The target was a PIN domain-containing protein from Cyanophyceae.

Target sequence: MSAIVFDSSVVIAILKQERGFESAESSLSDALISTVNLSEVSTYLARNSVPSDTIQEVLANFPIQVVPFDESLAIQAGCLYSSCKHLGLSLGDRACLALAMSRKRTVLTADKVWSKLDLGITIQVLR

Starting nanobody, numbered sequentially along the chain: QVQLQESGGGLVQPGGSLRLSCAASGTRIGLKGMGWYRQAPGKERELVASISLLGDTNYAESVEGRFTISRDNVKNTLYLQMNSLKPEDTAMYYCRDSLSRSWGQGTQVTVSS

Modelled complex:
Amino acid sequence: MSAIVFDSSVVIAILKQERGFESAESSLSDALISTVNLSEVSTYLARNSVPSDTIQEVLANFPIQVVPFDESLAIQAGCLYSSCKHLGLSLGDRACLALAMSRKRTVLTADKVWSKLDLGITIQVLR
Amino acid sequence: QVQLQESGGGLVQPGGSLRLSCAASGTRIGLKGMGWYRQAPGKERELVASISLLGDTNYAESVEGRFTISRDNVKNTLYLQMNSLKPEDTAMYYCRDSLSRSWGQGTQVTVSS
């Protein structure tokens, strides 16, 4: 029953059909994503000239549980700044990590840099 | 309900060609990643080729240069053009969308000398 928190890079890997995406796909129905990371996925599609209504349809059909980035998570993401600064992690990255820490869940990411974090949660990297 | 119907398989000699089709209903294949998988007797299913929402393609090393994945979003149909077929390509071939978790019945490809 362990839900996995997805970084936006994982969702993008699934959308791109990058080699190795299948393991992330198998976890998708039990996965969580922050609304901040959902915005990053939407941005990726927009940068690739996908029309707004198509973006909405694609994301509405994605079977992932969306978790709002509320005040508590926003403060937690801010409090992670010092632990994450040396690796150049964005607000979106810290939003993902904050969600995972608050729910005591594993994070899945496609970014190998995250393996250098020591935050007391399990971080898995897509190969 | 997503339904995927594969067709176009058959018996072919080594070096021959086949084109597989996957007619989709209940989903729009242009809004997601799509892929072809195959399963040989006694082996696990493996990804053969995929095409992303944006049209980026990926291929298993064993088929690269010989197989081409494509789609027609108007007909809502996925294709796999298979050239230079080898006995090792013998398998049941399945199409799959990345989100549905459903499999069709597949189409058999048999390459024998």

Every structure and every change in binding here came from prediction, and nothing was measured.

## Variant 1: S52G+N58W

With S52G+N58W present, the binder's hold on the target was predicted to tighten. The starting nanobody had no reliable placement on the target. After these mutations in its CDR2 loop, Gly52 lay lightly against target Leu15, Lys16 and Gln17, while Trp58 found no consistent partner. Removing the serine side chain may have let the loop approach more closely, although this variant alone could not separate the mutations. It became our baseline.

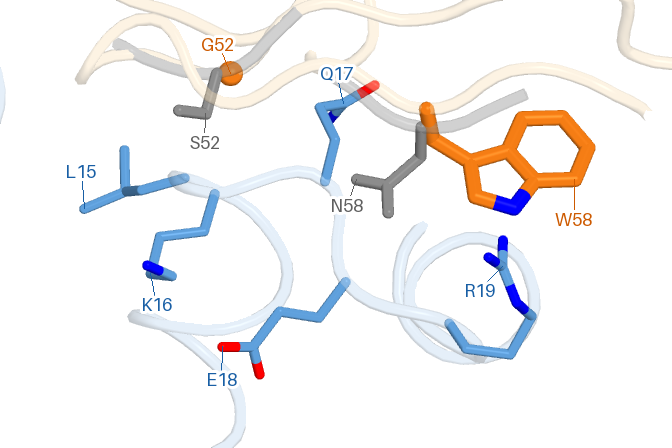
S52G+N58W near target Leu15, Lys16, Gln17 and Arg19, with old side chains gray, new ones orange and target residues blue. Here and below, any dashes link polar atoms that lie close in one sampled model; the description keeps to bonds found in a majority of the models.

## Variant 2: D56E

D56E in the binder was expected to raise affinity. In CDR2, Asp56 had formed a salt bridge with target Lys16, and the longer Glu56 packed against that lysine instead. Binder Leu53 also lost its contact with target Leu45. These changes offered no clear reason for the gain, but Glu56 joined the baseline.

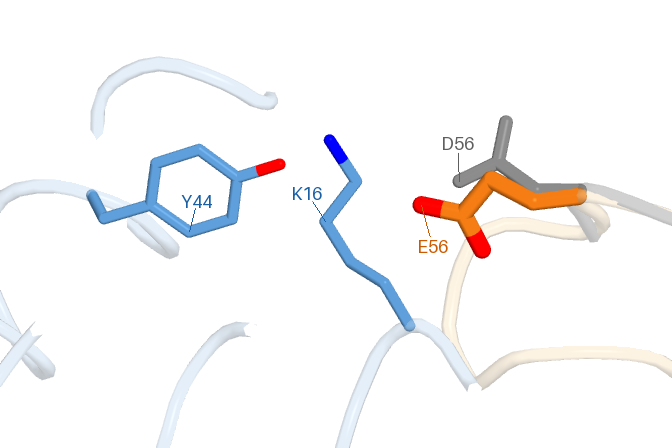
D56E beside target Lys16 and Tyr44.

## Variant 3: E56W

When E56W was introduced into the baseline, predicted binding weakened sharply. Tryptophan packed against target Lys16 just as glutamate had, and binder Arg96 even gained a salt bridge with target Glu25, so the contacts left the drop unexplained. Perhaps a bulky, neutral ring suited the lysine less than a flexible acid did. Glu56 stayed.

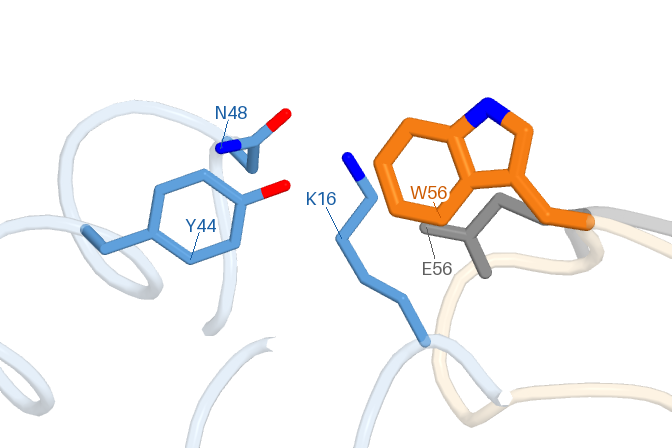
E56W with target Lys16, Tyr44 and Asn48.

## Variant 4: W58N

For W58N, the computed verdict was essentially no change. By now Trp58 rested against target Arg19, whereas the restored asparagine only brushed target Gln17. The ring apparently contributed little, which pointed to Gly52 as the likelier source of that first gain. The baseline kept Trp58.

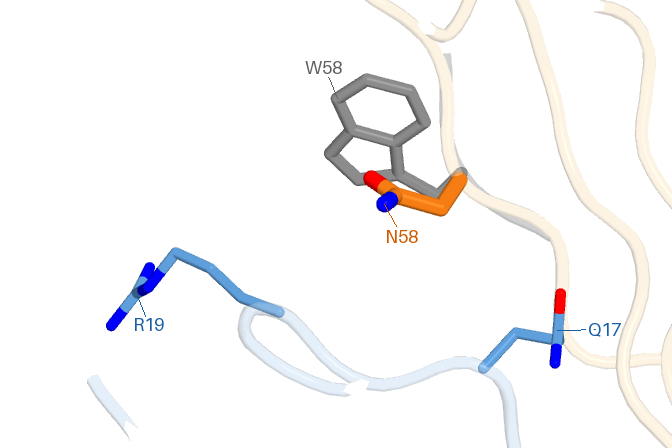
W58N near target Gln17 and Arg19.

## Variant 5: G52A

The binder was next changed by G52A, and what followed was a loss of predicted affinity. Where glycine had skimmed target Leu15, Lys16 and Gln17, alanine pressed on Lys16 and Gln17. Around it, binder Leu47, Ser50 and Leu53 lost their packing on target Phe21, Gln17 and Leu15, respectively. Even a methyl group seemed enough to prop the surfaces apart, and Gly52 remained.

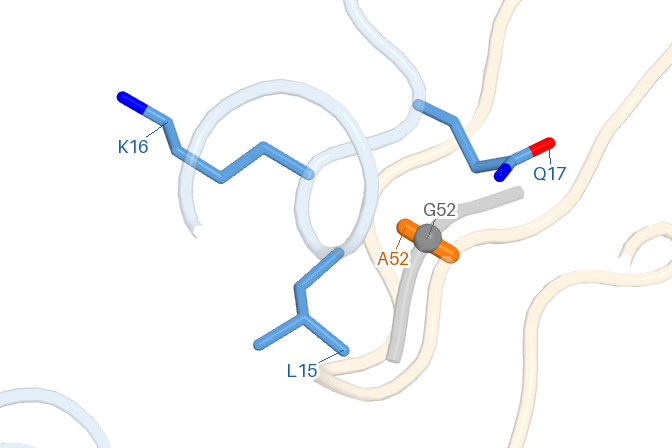
G52A against target Leu15, Lys16 and Gln17.

## Variant 6: E56G+W58F

E56G+W58F came out as probably looser than the baseline. Gly56 hardly reached target Lys16, and Phe58 traded the packing on target Arg19 for glancing contact with it and Gln17. A new hydrogen bond from binder Tyr37 and new packing from binder Leu47, both with target Glu22, did not compensate. Because position 58 had tolerated asparagine, losing the glutamate was the more plausible cause. Neither mutation was kept.

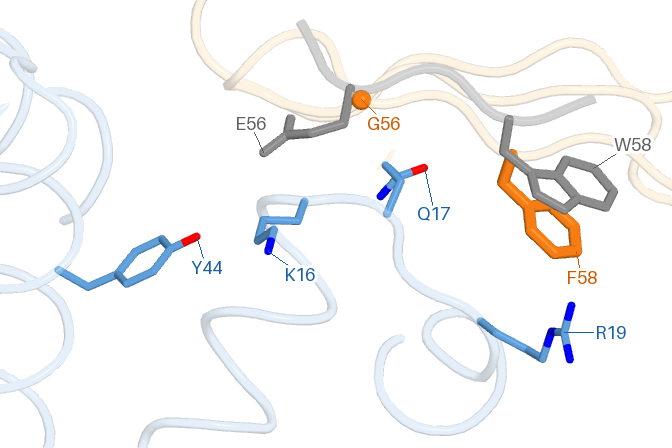
E56G+W58F with target Lys16, Gln17, Arg19 and Tyr44.

## Variant 7: L53G+L54F

Once L53G+L54F was present, the modelled hold on the target loosened drastically. In the baseline's CDR2, Leu53 made a backbone-to-backbone hydrogen bond with target Leu15 and packed against Leu15 and Val58, while Leu54 lay on target Tyr44 and Asn48. The variant could no longer be placed with confidence. Stripping away one hydrophobic side chain, crowding the site with the other, or both could have been responsible. We kept the leucines.

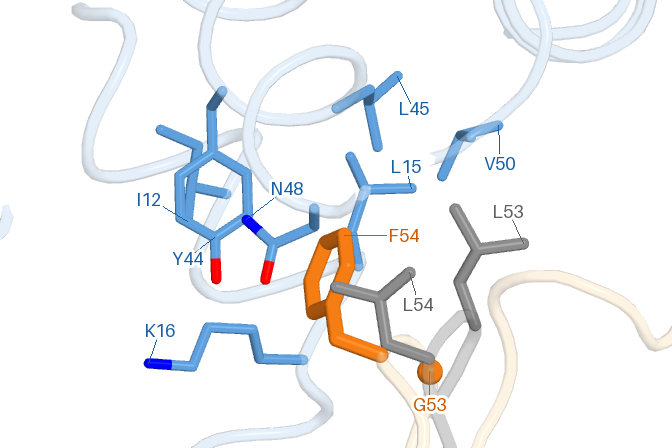
L53G+L54F among target Leu15, Tyr44, Leu45 and Asn48.

## Variant 8: L31Q+G33N

L31Q+G33N in the binder was expected to lower affinity severely. Here in CDR1, Leu31 had packed on target Glu57 and Val58, and Gly33 had just grazed target Leu15 and Gln17. No dependable binding position survived. Glutamine may have been too polar for the valine, or asparagine too large for the space at the glycine. The baseline stood.

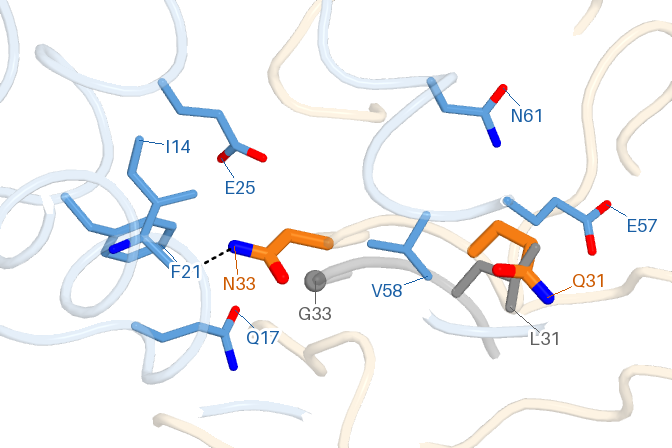
L31Q+G33N with target Gln17, Glu57 and Val58 among the surrounding residues.

## Variant 9: I51M+L99I

When I51M+L99I went into the baseline, predicted binding was essentially unchanged. Met51 in CDR2 touched target Gln17 as faintly as isoleucine had. In CDR3, Ile99 preserved the leucine's packing on the target loop residues Phe62 and Pro63. These conservative hydrophobic swaps seemed to do the same jobs, and they were not carried forward.

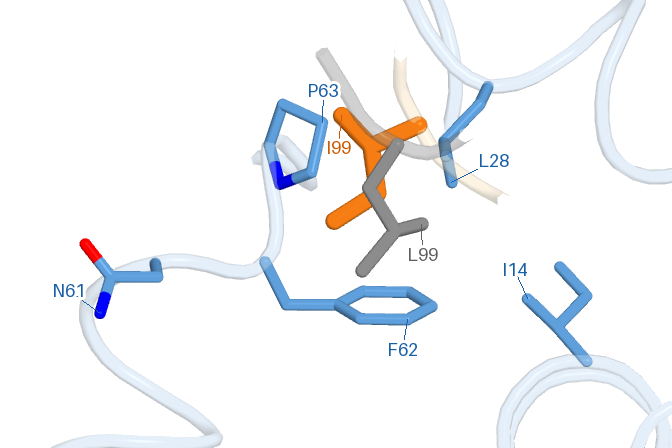
L99I beside target Ile14, Leu28, Phe62 and Pro63.

## Variant 10: S50G

With S50G, the computed verdict was major impairment. Ser50, at the start of CDR2, had packed against target Gln17, and glycine left only a faint contact. The salt bridge between binder Arg96 and target Glu25 appeared again without rescuing the design. The small serine may have filled a snug space or steadied its own strand, since glycine gives a backbone extra freedom. Ser50 was retained.

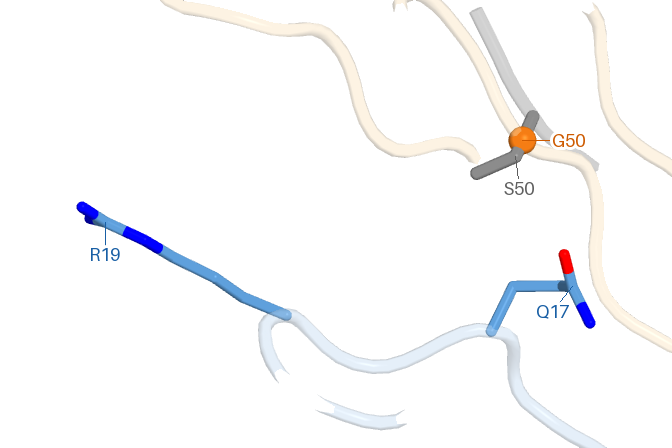
S50G near target Gln17 and Arg19.

## Variant 11: R28T

The binder was then changed by R28T, with no net effect on predicted binding. Arg28 in CDR1 had formed a salt bridge with target Glu57, and the shorter threonine made no lasting contact. Exposed salt bridges often add little because water solvates both charges well, and that may have applied here. The baseline kept Arg28.

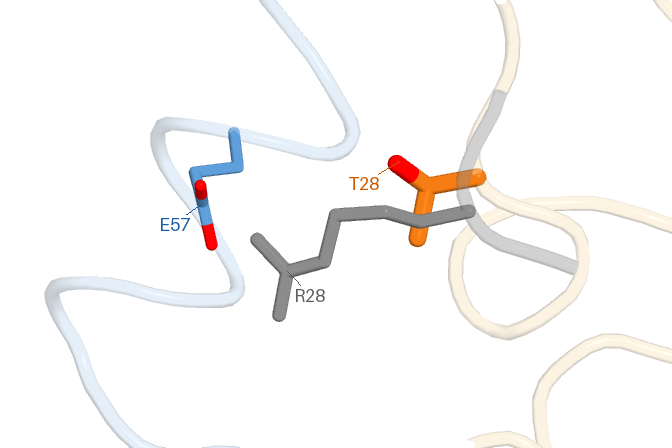
R28T opposite target Glu57.

## Variant 12: L54Y+S98V

L54Y+S98V registered as probably much looser than the baseline. Leu54 had rested on target Tyr44 and Asn48, and Ser98 in CDR3 had hydrogen-bonded to target Glu25. With both replaced, the model found no convincing arrangement. Valine lacked the hydroxyl for that bond, and tyrosine again put a large ring at position 54, so either could have done the damage. Both were dropped.

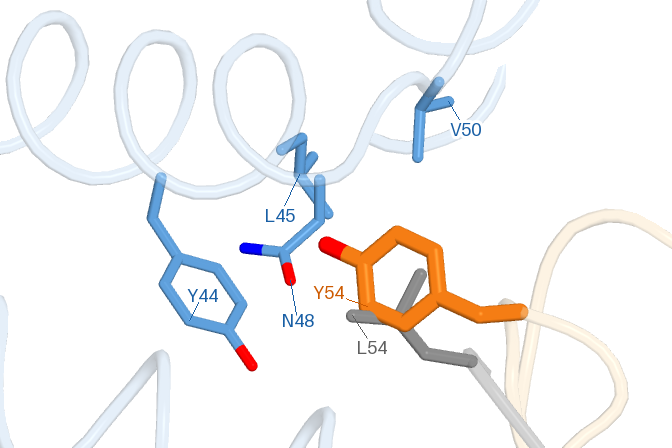
L54Y with target Tyr44, Leu45, Asn48 and Val50.

## Variant 13: L53I+L54V

With L53I+L54V in place, the binder's hold was predicted to loosen. Ile53 preserved the backbone bond to target Leu15 and the packing on Leu15 and Val58, and also reached Leu45. The shorter Val54 kept target Asn48 but lost Tyr44, which now hydrogen-bonded to binder Glu56. Binder Leu47 came away from target Phe21. Aliphatic side chains thus kept the complex recognizable, but leucine's shape seemed to fit better at one or both positions. The baseline did not change.

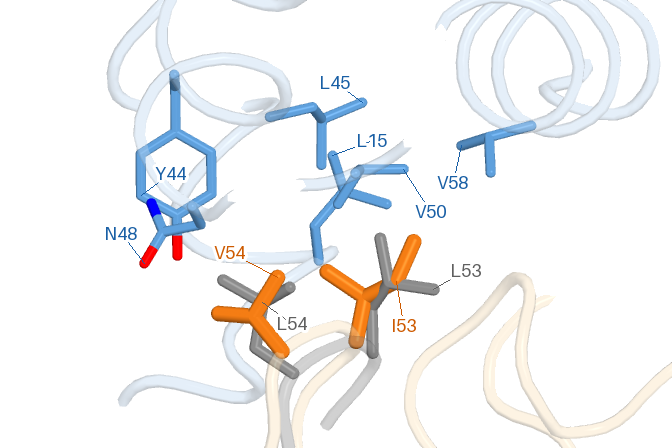
L53I+L54V against target Leu15, Tyr44, Leu45, Asn48 and Val58.

## Variant 14: R28Y+L53P

R28Y+L53P in the binder was expected to cut affinity steeply. The baseline had Arg28 paired with target Glu57 and Leu53 seated on target Leu15 and Val58, but the variant had no trustworthy placement. Proline was the stronger suspect: it constrains the loop and has no backbone NH, so it could have disrupted the hydrogen bond to Leu15. The arginine had already looked dispensable, although tyrosine there was never tried alone. Neither mutation was adopted.

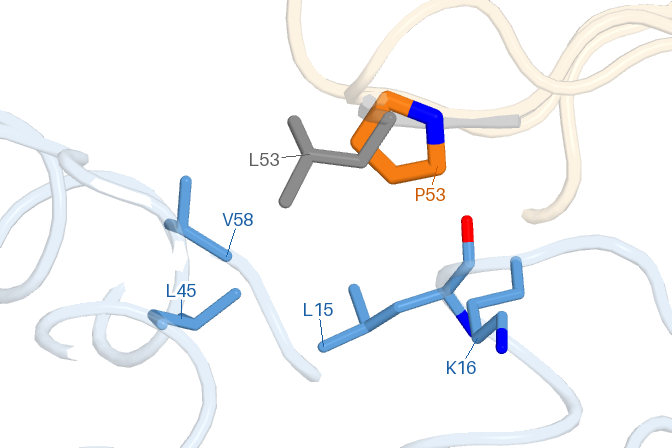
L53P, with the variant laid onto the earlier design's pose, near target Leu15, Lys16, Leu45 and Val58.

## Variant 15: I51L+L99P

When I51L+L99P was introduced, predicted binding improved. Leu51 still only brushed target Gln17. Pro99 kept the packing on target Phe62 and Pro63 and extended it to Ile14 and Leu28, while binder Arg96 gained its salt bridge with target Glu25. The compact ring may have shaped CDR3 to settle further into this hydrophobic patch, though a contribution from Leu51 could not be excluded. Both mutations entered the baseline.

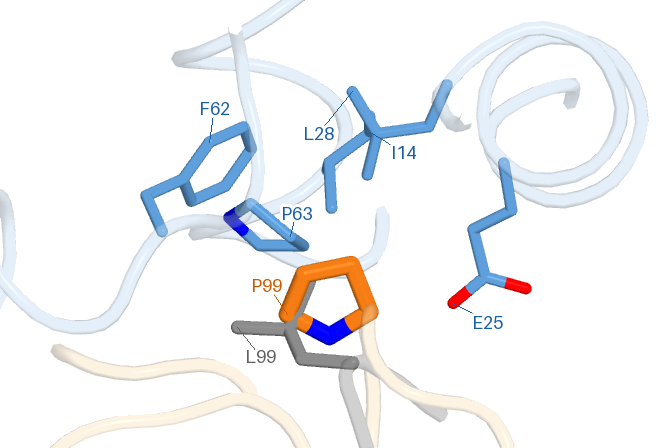
L99P among target Ile14, Glu25, Leu28, Phe62 and Pro63.

## Variant 16: S100W

For S100W, the computed verdict was improvement. Ser100 in CDR3 had made no stable contact, whereas tryptophan packed on target Asn61 and Pro63. Aromatic rings often stack well against proline, and this one probably covered surface that serine could not reach. Trp100 was carried forward.

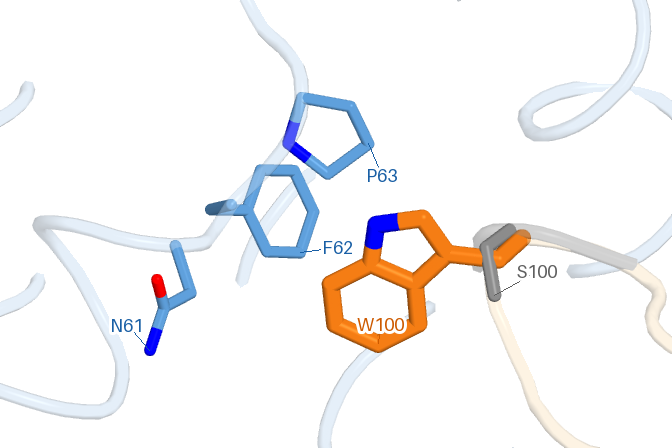
S100W beside target Asn61, Phe62 and Pro63.

## The resulting design

That variant was the best overall, carrying I51L+S52G+D56E+N58W+L99P+S100W. It had a confidently modelled interface and was predicted to bind far better than the starting nanobody.

Final sequence: QVQLQESGGGLVQPGGSLRLSCAASGTRIGLKGMGWYRQAPGKERELVASLGLLGETWYAESVEGRFTISRDNVKNTLYLQMNSLKPEDTAMYYCRDSPWRSWGQGTQVTVSS

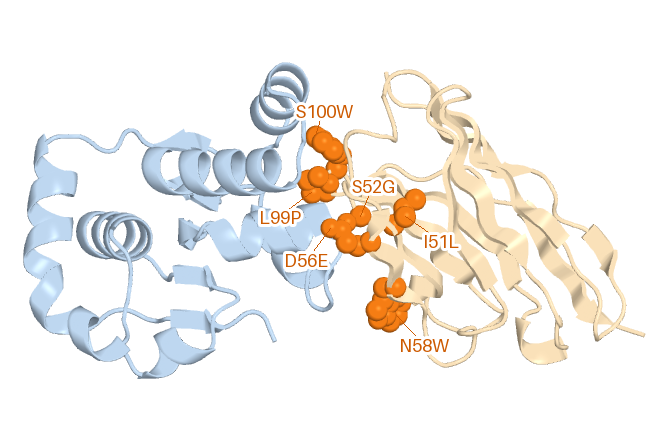
The whole final complex, with the target pale blue, the binder pale orange and side chains that differ from the start as orange spheres.

## What the predictions favored

Against the target's Leu15 to Gln17 stretch, the predictions favored a close-fitting CDR2, with serine at binder position 50, glycine at 52 and glutamate at 56 beside target Lys16. They disfavored removing the Ser50 side chain, adding even a methyl at 52, or putting tryptophan at 56.

The hydrophobic part of the site favored binder Leu53 on target Leu15 and Val58, with its backbone hydrogen bond intact, and binder Leu54 on target Tyr44 and Asn48. Glycine or proline at 53, aromatic rings at 54 and polar replacements for binder Leu31 and Gly33 all accompanied large predicted losses, though only in paired mutations.

In CDR3, the favored design set Pro99 into the patch formed by target Ile14, Leu28, Phe62 and Pro63, with Trp100 over Asn61 and Pro63. Binder Ser98 and Arg96 gave target Glu25 polar partners, and framework Tyr37 and Leu47 met target Glu22 and Phe21. Binder Arg28 and Trp58 looked replaceable. Overall, predicted affinity seemed to depend more on snug packing and backbone fit than on adding salt bridges.